Engineer: The target is an HMA domain-containing protein from Bacteroidales.

Target sequence: MNMKIFVISFILMLSAGFTLNAQDKKGLKSDKETVVFTVSMTCENCQKRIEKNIAFEKGVTDMKVNLDDKTVTIEFKNSQTTVDKLKAAIEKLGYEVAVKTDKKIEAKK

Starting nanobody: QLQLVESGGGLVQAGGSMRLSCAASRNIRLFLVGWHRQAPGKQRELVAKIDDDGTDYADSVKGRFTISRDNTKNTVYLQMNSLKVEDTAVYYCAAVRSSSFRKYWGQGTQVTVSS

This is the structural model for those sequences.
Amino acid sequence: MNMKIFVISFILMLSAGFTLNAQDKKGLKSDKETVVFTVSMTCENCQKRIEKNIAFEKGVTDMKVNLDDKTVTIEFKNSQTTVDKLKAAIEKLGYEVAVKTDKKIEAKK
Amino acid sequence: QLQLVESGGGLVQAGGSMRLSCAASRNIRLFLVGWHRQAPGKQRELVAKIDDDGTDYADSVKGRFTISRDNTKNTVYLQMNSLKVEDTAVYYCAAVRSSSFRKYWGQGTQVTVSS
């Protein structure tokens, strides 16, 4: 049996089904980071306003707004922006903003 | 899937005008749409954006560029006036639906401004 055929099949299976989530949890090779903000938002219009004004903010790669928790989670490239710049961008819309990452880690909800 | 196709790019002399079109395959009014550009050796930057609530522009293009939308044609336009050599870039249309944060990008259209 030709070993080359088995290797090709095995590689195809691995490439079709893998994700890099295990190695990217540290984020050392990726410049992507995630921050959670607490935001003084109270309504769906507030959520929409944040979403549309942050959607094309430099460096932002993903965002999730949770109105129930009053949190905005932003994934960003730290080579293109900073937590302070993202905080300021939301504050410009008229909201009070604080970083929640330490509180979320400490206060298991 | 949303598909976006840019058109209208090309060569233009400095001081001239050009209009770019971004044709969408589906109802564009549900999206925030942005024109972006990437000059050689630079990072892609937002130039202008539009949705139901209004428009916004980068400082470098205010007063010279106008973004507009025709919902019956599912098309977003970028009217570029008083073009400068530094406006030379590949221009990309992007769209985002705020509920999913999924971004859709066009293939880009080259704009070259000669002196």

Analyst: Every structure and outcome here is computed, with nothing measured at the bench.

Engineer: Numbering each chain sequentially, do the binder changes Asp53Val, Val96Arg and Lys103Ile reduce its predicted hold on the target?

Analyst: Yes, the predicted hold is reduced. In the parent, the best design so far, CDR2's Asp53 forms a salt bridge with target Lys52. In CDR3, Val96 rests against target Phe56, and Lys103 hydrogen-bonds to the target backbone at Ala55 and Val60. The candidate cannot be placed reliably, and no single change can be blamed.

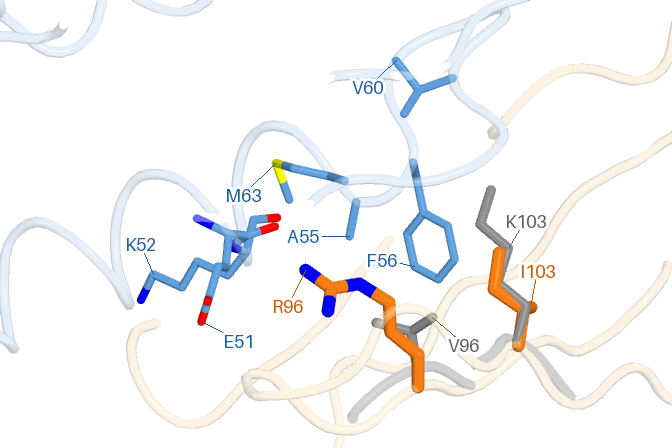
Lys103Ile and Val96Arg overlaid on the parent's pose near target Ala55, Phe56 and Val60, with old side chains gray, new ones orange and target residues blue. Only one of the repeated predictions is pictured each time, with dashes for its possible hydrogen bonds; the text counts only contacts that most of the models share.

Engineer: Does Ser99Gly make the modelled nanobody bind better?

Analyst: No, predicted binding stays about the same. This CDR3 serine has no consistent contact, and glycine only grazes target Glu51. The parent stays.

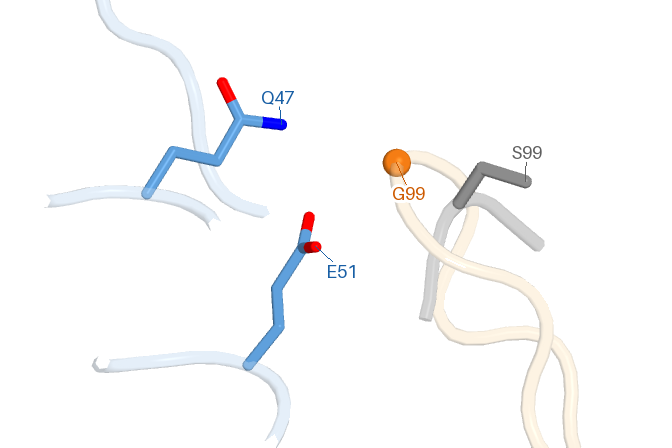
Ser99Gly beside target Gln47 and Glu51.

Engineer: If we introduce Val96Tyr, should we expect an improvement?

Analyst: No, expect no meaningful difference. The larger ring keeps valine's contact with target Phe56 and also reaches Glu51, Ala55 and Met63. Binder Lys103 gains contact with target Phe56, while binder Phe101 leaves target Ala55. Touching more surface is not enough here, and the parent stays.

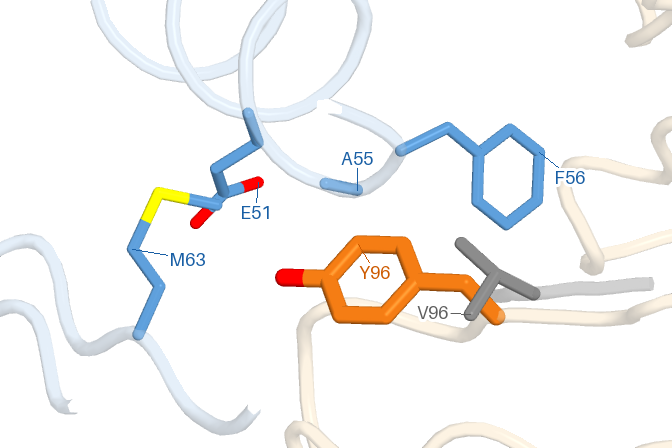
Val96Tyr among target Glu51, Ala55, Phe56 and Met63.

Engineer: Does Ile28Val strengthen predicted binding?

Analyst: No, computed binding is about level. Neither side chain at this CDR1 position engages the target steadily, and the change is not kept.

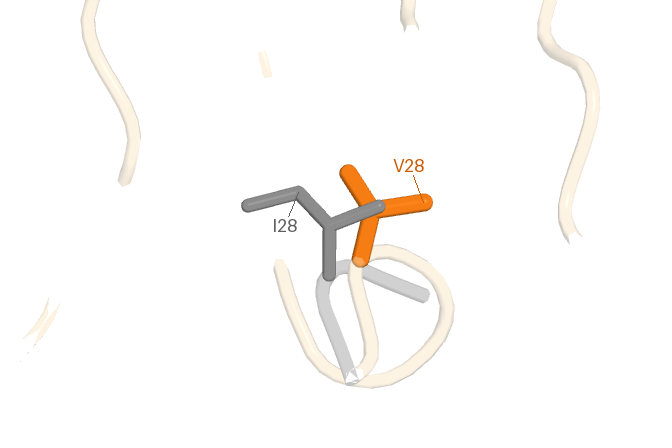
Ile28Val, with no target residue near enough to draw.

Engineer: Do Asp51Pro, Ser99Thr and Phe101Val loosen the modelled hold?

Analyst: Yes, a looser hold is predicted. The parent's Asp51, in CDR2, pairs with target Lys52, and its Phe101, in CDR3, lies across target Ala55 and Val60 through Met63. Losing either the charge or the ring could matter, but the candidate has no dependable pose to inspect.

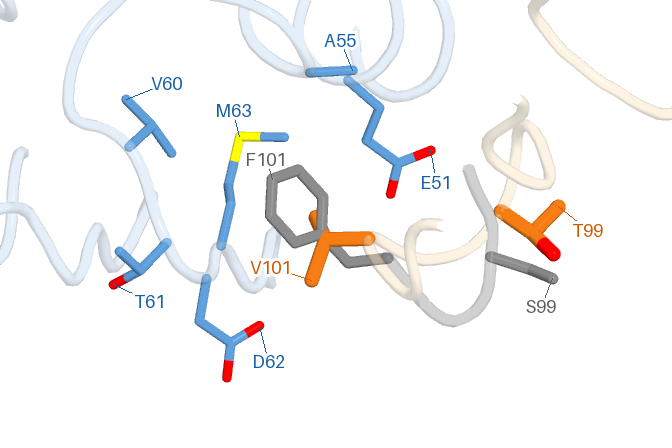
Phe101Val and Ser99Thr overlaid on the parent's pose near target Glu51, Asp62 and Met63.

Engineer: Is binding predicted to go up with Val33Ile, Asp53Val and Val96Arg?

Analyst: No, this candidate is predicted to bind worse, and its placement is uncertain. The parent's Val33, in CDR1, only brushes target Phe56. The other changes remove a salt bridge to target Lys52 and put a charge where valine meets the Phe56 ring, plausibly a poor match.

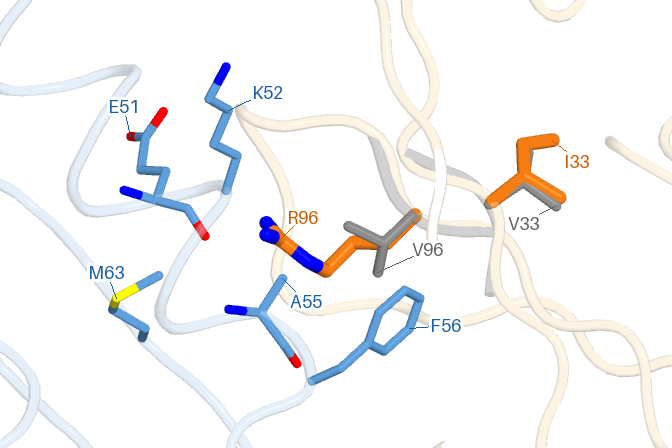
Val96Arg and Val33Ile overlaid on the parent's pose near target Lys52 and Phe56.

Engineer: Should we expect a gain from Asp53Gly, Ser98Asp and Phe101Trp?

Analyst: No, expect a decline. The candidate gives up Asp53's bridge to target Lys52, adds an acid at a previously unengaged position near target Glu51, and enlarges the ring lying against target Met63. Repulsion or crowding could contribute, though no trustworthy pose shows either.

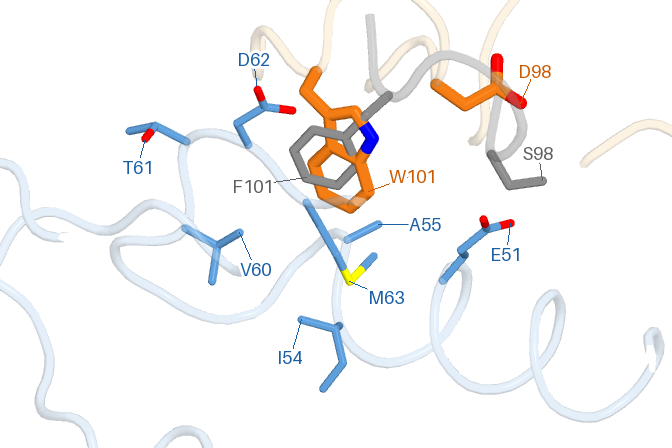
Phe101Trp and Ser98Asp near target Glu51, Ala55 and Met63.

Engineer: Does Asp53Gly alone strengthen computed binding?

Analyst: No, predicted binding stays about the same, so the parent stands. The salt bridge to target Lys52 gives way to a glancing contact. That bridge seems dispensable, perhaps because binder Asp51 pairs with the same lysine.

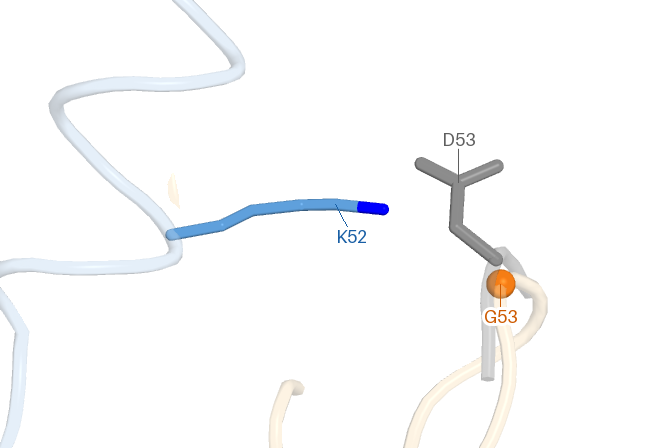
Asp53Gly beside target Lys52.

Engineer: Does Gly34Tyr weaken the predicted grip?

Analyst: Yes, the modelled grip weakens, and no clear pose emerges. The parent's Gly34, in CDR1, sits just within reach of target Phe56. Having no side chain there probably leaves room for the target's ring, which tyrosine would crowd.

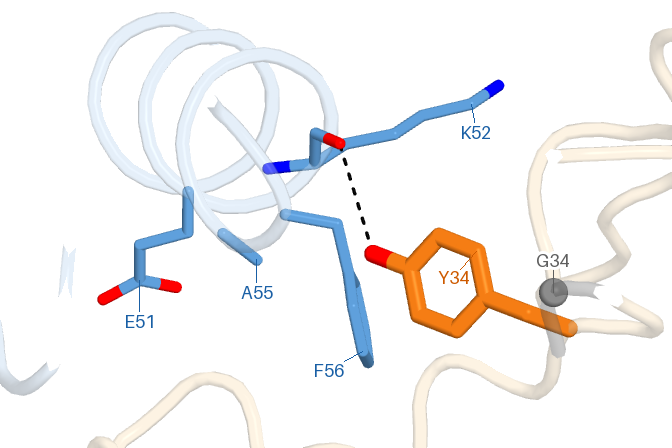
Gly34Tyr near target Lys52, Ala55 and Phe56.

Engineer: Do Leu32Gln, Asp51Gly and Ser98Phe give better predicted binding?

Analyst: No, predicted binding is worse. The parent's Leu32, in CDR1, nestles against target Lys52 and Phe56, while its Asp51 offsets that lysine's charge. The candidate makes the first polar, removes the second and adds bulk at position 98. Its pose is unresolved, and these effects cannot be separated.

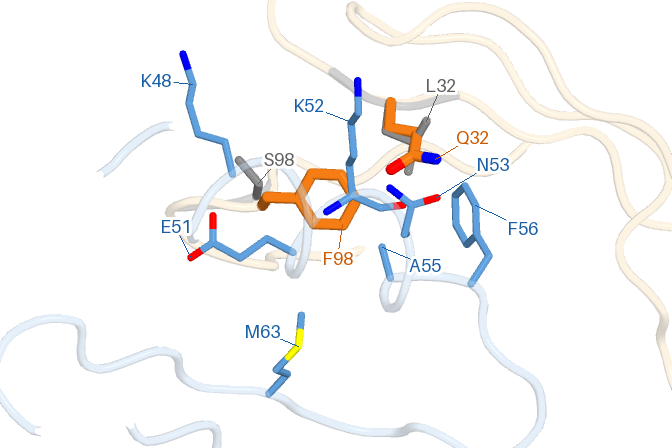
Leu32Gln and Ser98Phe overlaid on the parent's pose near target Glu51, Lys52 and Phe56.

Engineer: If we introduce only Phe101Val, should the binder improve?

Analyst: No, expect a decline. Phenylalanine covers target Ala55 and Val60 through Met63, whereas the valine candidate finds no convincing placement. A short, branched side chain probably cannot span that surface.

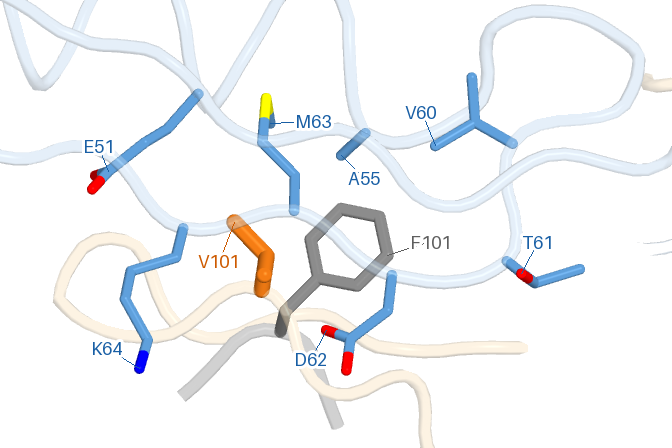
Phe101Val near target Ala55 and Val60 through Lys64.

Engineer: Do Asp53Gly, Val96Tyr and Ser99Gly together strengthen modelled binding?

Analyst: Yes, predicted binding is far stronger, and this candidate becomes the parent. The pose shifts. Where valine touched target Phe56, Tyr96 lies against target Glu51, Ala55 and Met63, hydrogen-bonding to Glu51 and the Met63 backbone. The backbone of binder Gly99 now bonds to target Glu51 and Lys64. Binder Phe101 trades target Ala55 for Lys64 and forms a backbone-to-backbone hydrogen bond with Met63, while binder Gly53 merely skims target Lys52.

Each change is about neutral alone, so the gain appears cooperative. Perhaps the glycines let the loops settle where tyrosine can use both its ring and its hydroxyl.

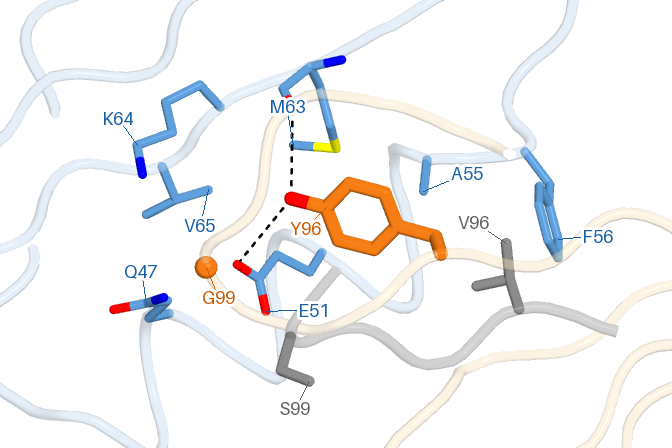
Val96Tyr and Ser99Gly near target Glu51, Met63 and Lys64.

Engineer: On this parent, do Tyr96Phe, Ser98Asn and Arg102Asn reduce the computed hold?

Analyst: Yes, the predicted hold is reduced. Phe96 still packs but cannot make tyrosine's hydrogen bonds, and Asn98 touches target Glu51 without serine's bond. Binder Phe101 also loses its backbone bond to target Met63. New links from binder Asn102's backbone to target Asp62, and from binder Asp56 to target Lys52, apparently do not compensate. Which change is responsible stays open.

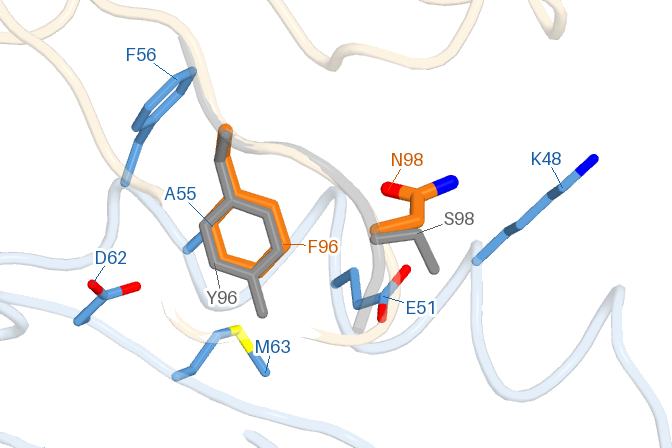
Tyr96Phe and Ser98Asn near target Glu51 and Met63, with the parent overlaid on the candidate's pose.

Engineer: Does Gly99Asp make for better binding in the model?

Analyst: No, predicted binding is far worse, with no reliable pose. Glycine's backbone bonds to target Glu51 and Lys64. Aspartate may be repelled by that glutamate, or may not suit the loop's shape.

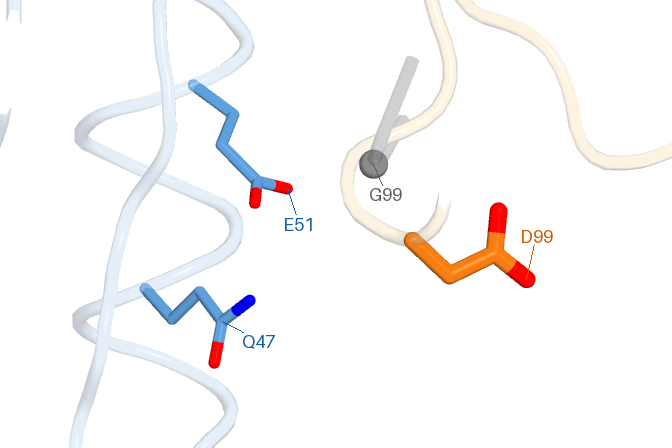
Gly99Asp beside target Gln47 and Glu51.

Engineer: Should we expect improvement with Val33His, Gly34Leu and Phe101His?

Analyst: No, expect a steep decline. Binder positions 33 and 34, which lightly touch target Phe56, both grow, and the ring against target Asp62, Met63 and Lys64 becomes smaller and more polar. Crowding and lost packing are both plausible, but the candidate's placement is too uncertain to tell.

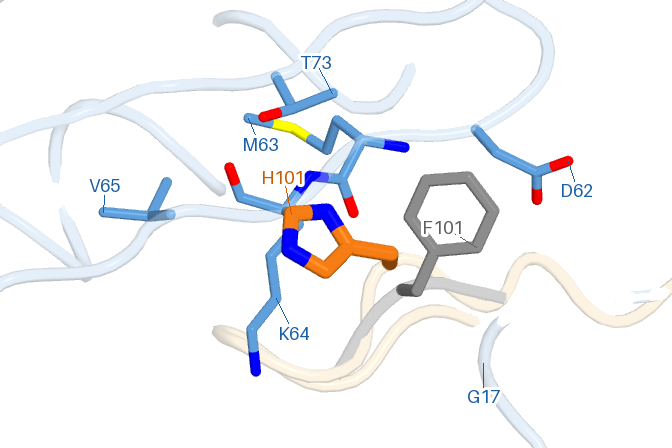
Phe101His overlaid on the parent's pose near target Asp62, Met63 and Lys64.

Engineer: Does Lys103Ile loosen the predicted hold?

Analyst: No, the predicted hold becomes firmer, and the change is carried forward. Lysine's hydrogen bonds to the target backbone at Ala55 and Val60 disappear, as does its contact with Phe56. Isoleucine fits against target Ala55, Thr61 and Asp62 and keeps the backbone bond to Asp62. It may cover this patch without the cost of stripping water from a charge.

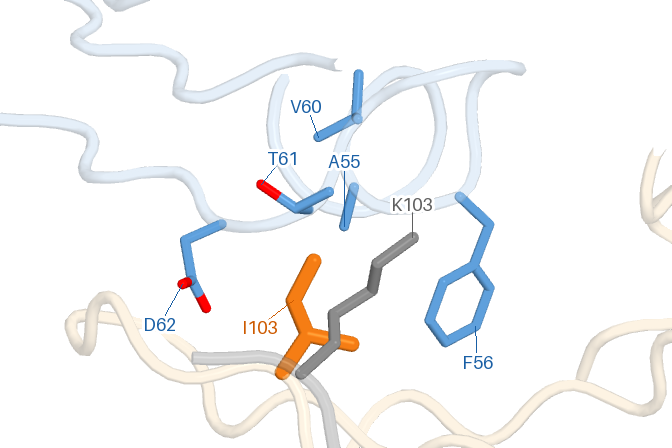
Lys103Ile near target Ala55, Thr61 and Asp62.

Engineer: Do Val33Ile, Tyr96Leu and Ser100Gly strengthen predicted binding?

Analyst: No, computed binding is much the same, and the parent stays. Binder positions 33 and 100 remain marginal contacts. Leu96 still meets target Glu51 and Met63, but the hydrogen bonds from binder positions 96 and 98 to Glu51 vanish, while binder Gly54 gains a backbone bond to target Lys52. Tyrosine's hydroxyl therefore seems replaceable in this combination.

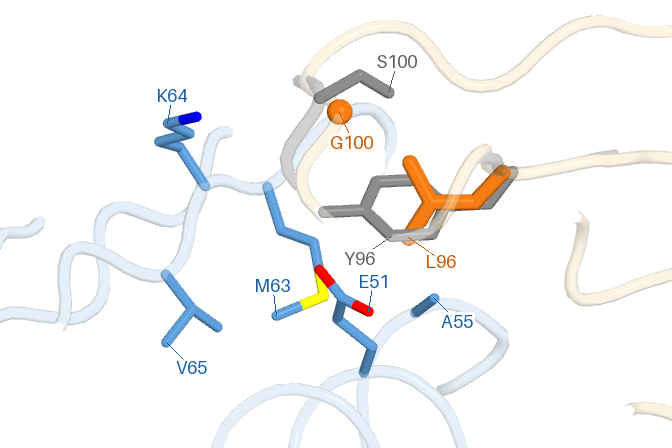
Tyr96Leu and Ser100Gly near target Glu51, Met63 and Lys64.

Engineer: Is the nanobody predicted to bind better with Arg102Pro?

Analyst: No, it is predicted to bind far worse and cannot be positioned with confidence. Arginine hardly contacts target Asp62, so lost side-chain contact explains little. Proline restricts the backbone and lacks an amide hydrogen, which could disrupt the stretch between binder Phe101 and Ile103.

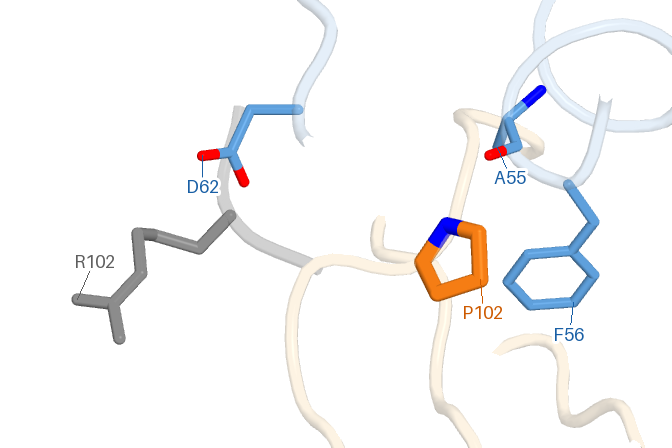
Arg102Pro overlaid on the parent's pose near target Ala55, Phe56 and Asp62.

Engineer: If we introduce Arg102Gly, should we expect the binder to improve?

Analyst: Yes, improvement is expected, and this candidate becomes the parent. Arginine's faint contact with target Asp62 becomes a backbone hydrogen bond. Binder Asp52 gains a salt bridge to target Lys48, binder Gly54 a backbone bond to target Lys52, and binder Phe101 contact with target Thr73. Backbone bonds from binder Gly99, Phe101 and Ile103 to target Lys64, Met63 and Asp62, respectively, are lost. Glycine's flexibility may allow a better overall fit.

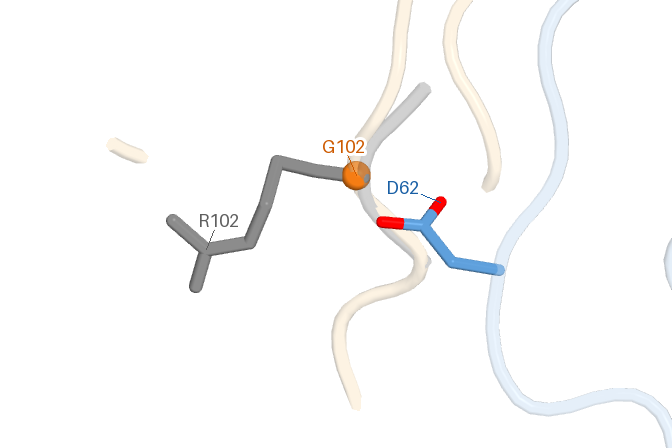
Arg102Gly beside target Asp62.

Engineer: Which design comes out best overall?

Analyst: The one carrying Asp53Gly, Val96Tyr, Ser99Gly, Arg102Gly and Lys103Ile. It is predicted to bind far better than the start, with a confidently modelled interface.

Final sequence: QLQLVESGGGLVQAGGSMRLSCAASRNIRLFLVGWHRQAPGKQRELVAKIDDGGTDYADSVKGRFTISRDNTKNTVYLQMNSLKVEDTAVYYCAAYRSGSFGIYWGQGTQVTVSS

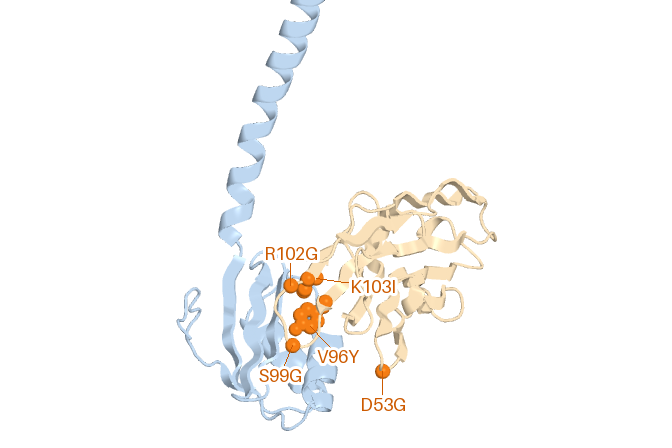
The final complex, with the target pale blue, the binder pale orange and side chains that differ from the start as orange spheres.

Engineer: What does this target want from a binder?

Analyst: The predictions favor surrounding target Phe56 with binder Leu32, His36, Leu46, Lys49 and Ala94, while keeping position 34 small. Acids meet the target's helical lysines: binder Asp51 and Asp56 pair with Lys52, and binder Asp52 with Lys48.

In CDR3, they favor phenylalanine at 101 along the target's Asp62 to Lys64 strand, nonpolar isoleucine at 103 and flexible glycine at 102. Position 96 suits a side chain that reaches target Glu51 and Met63, with tyrosine paying off in combination with glycines at 53 and 99.

They argue against bulk at binder position 34, aspartate at 99, a short side chain at 101 and proline at 102. Arginine at 96 is also suspect, though it appears only alongside other changes.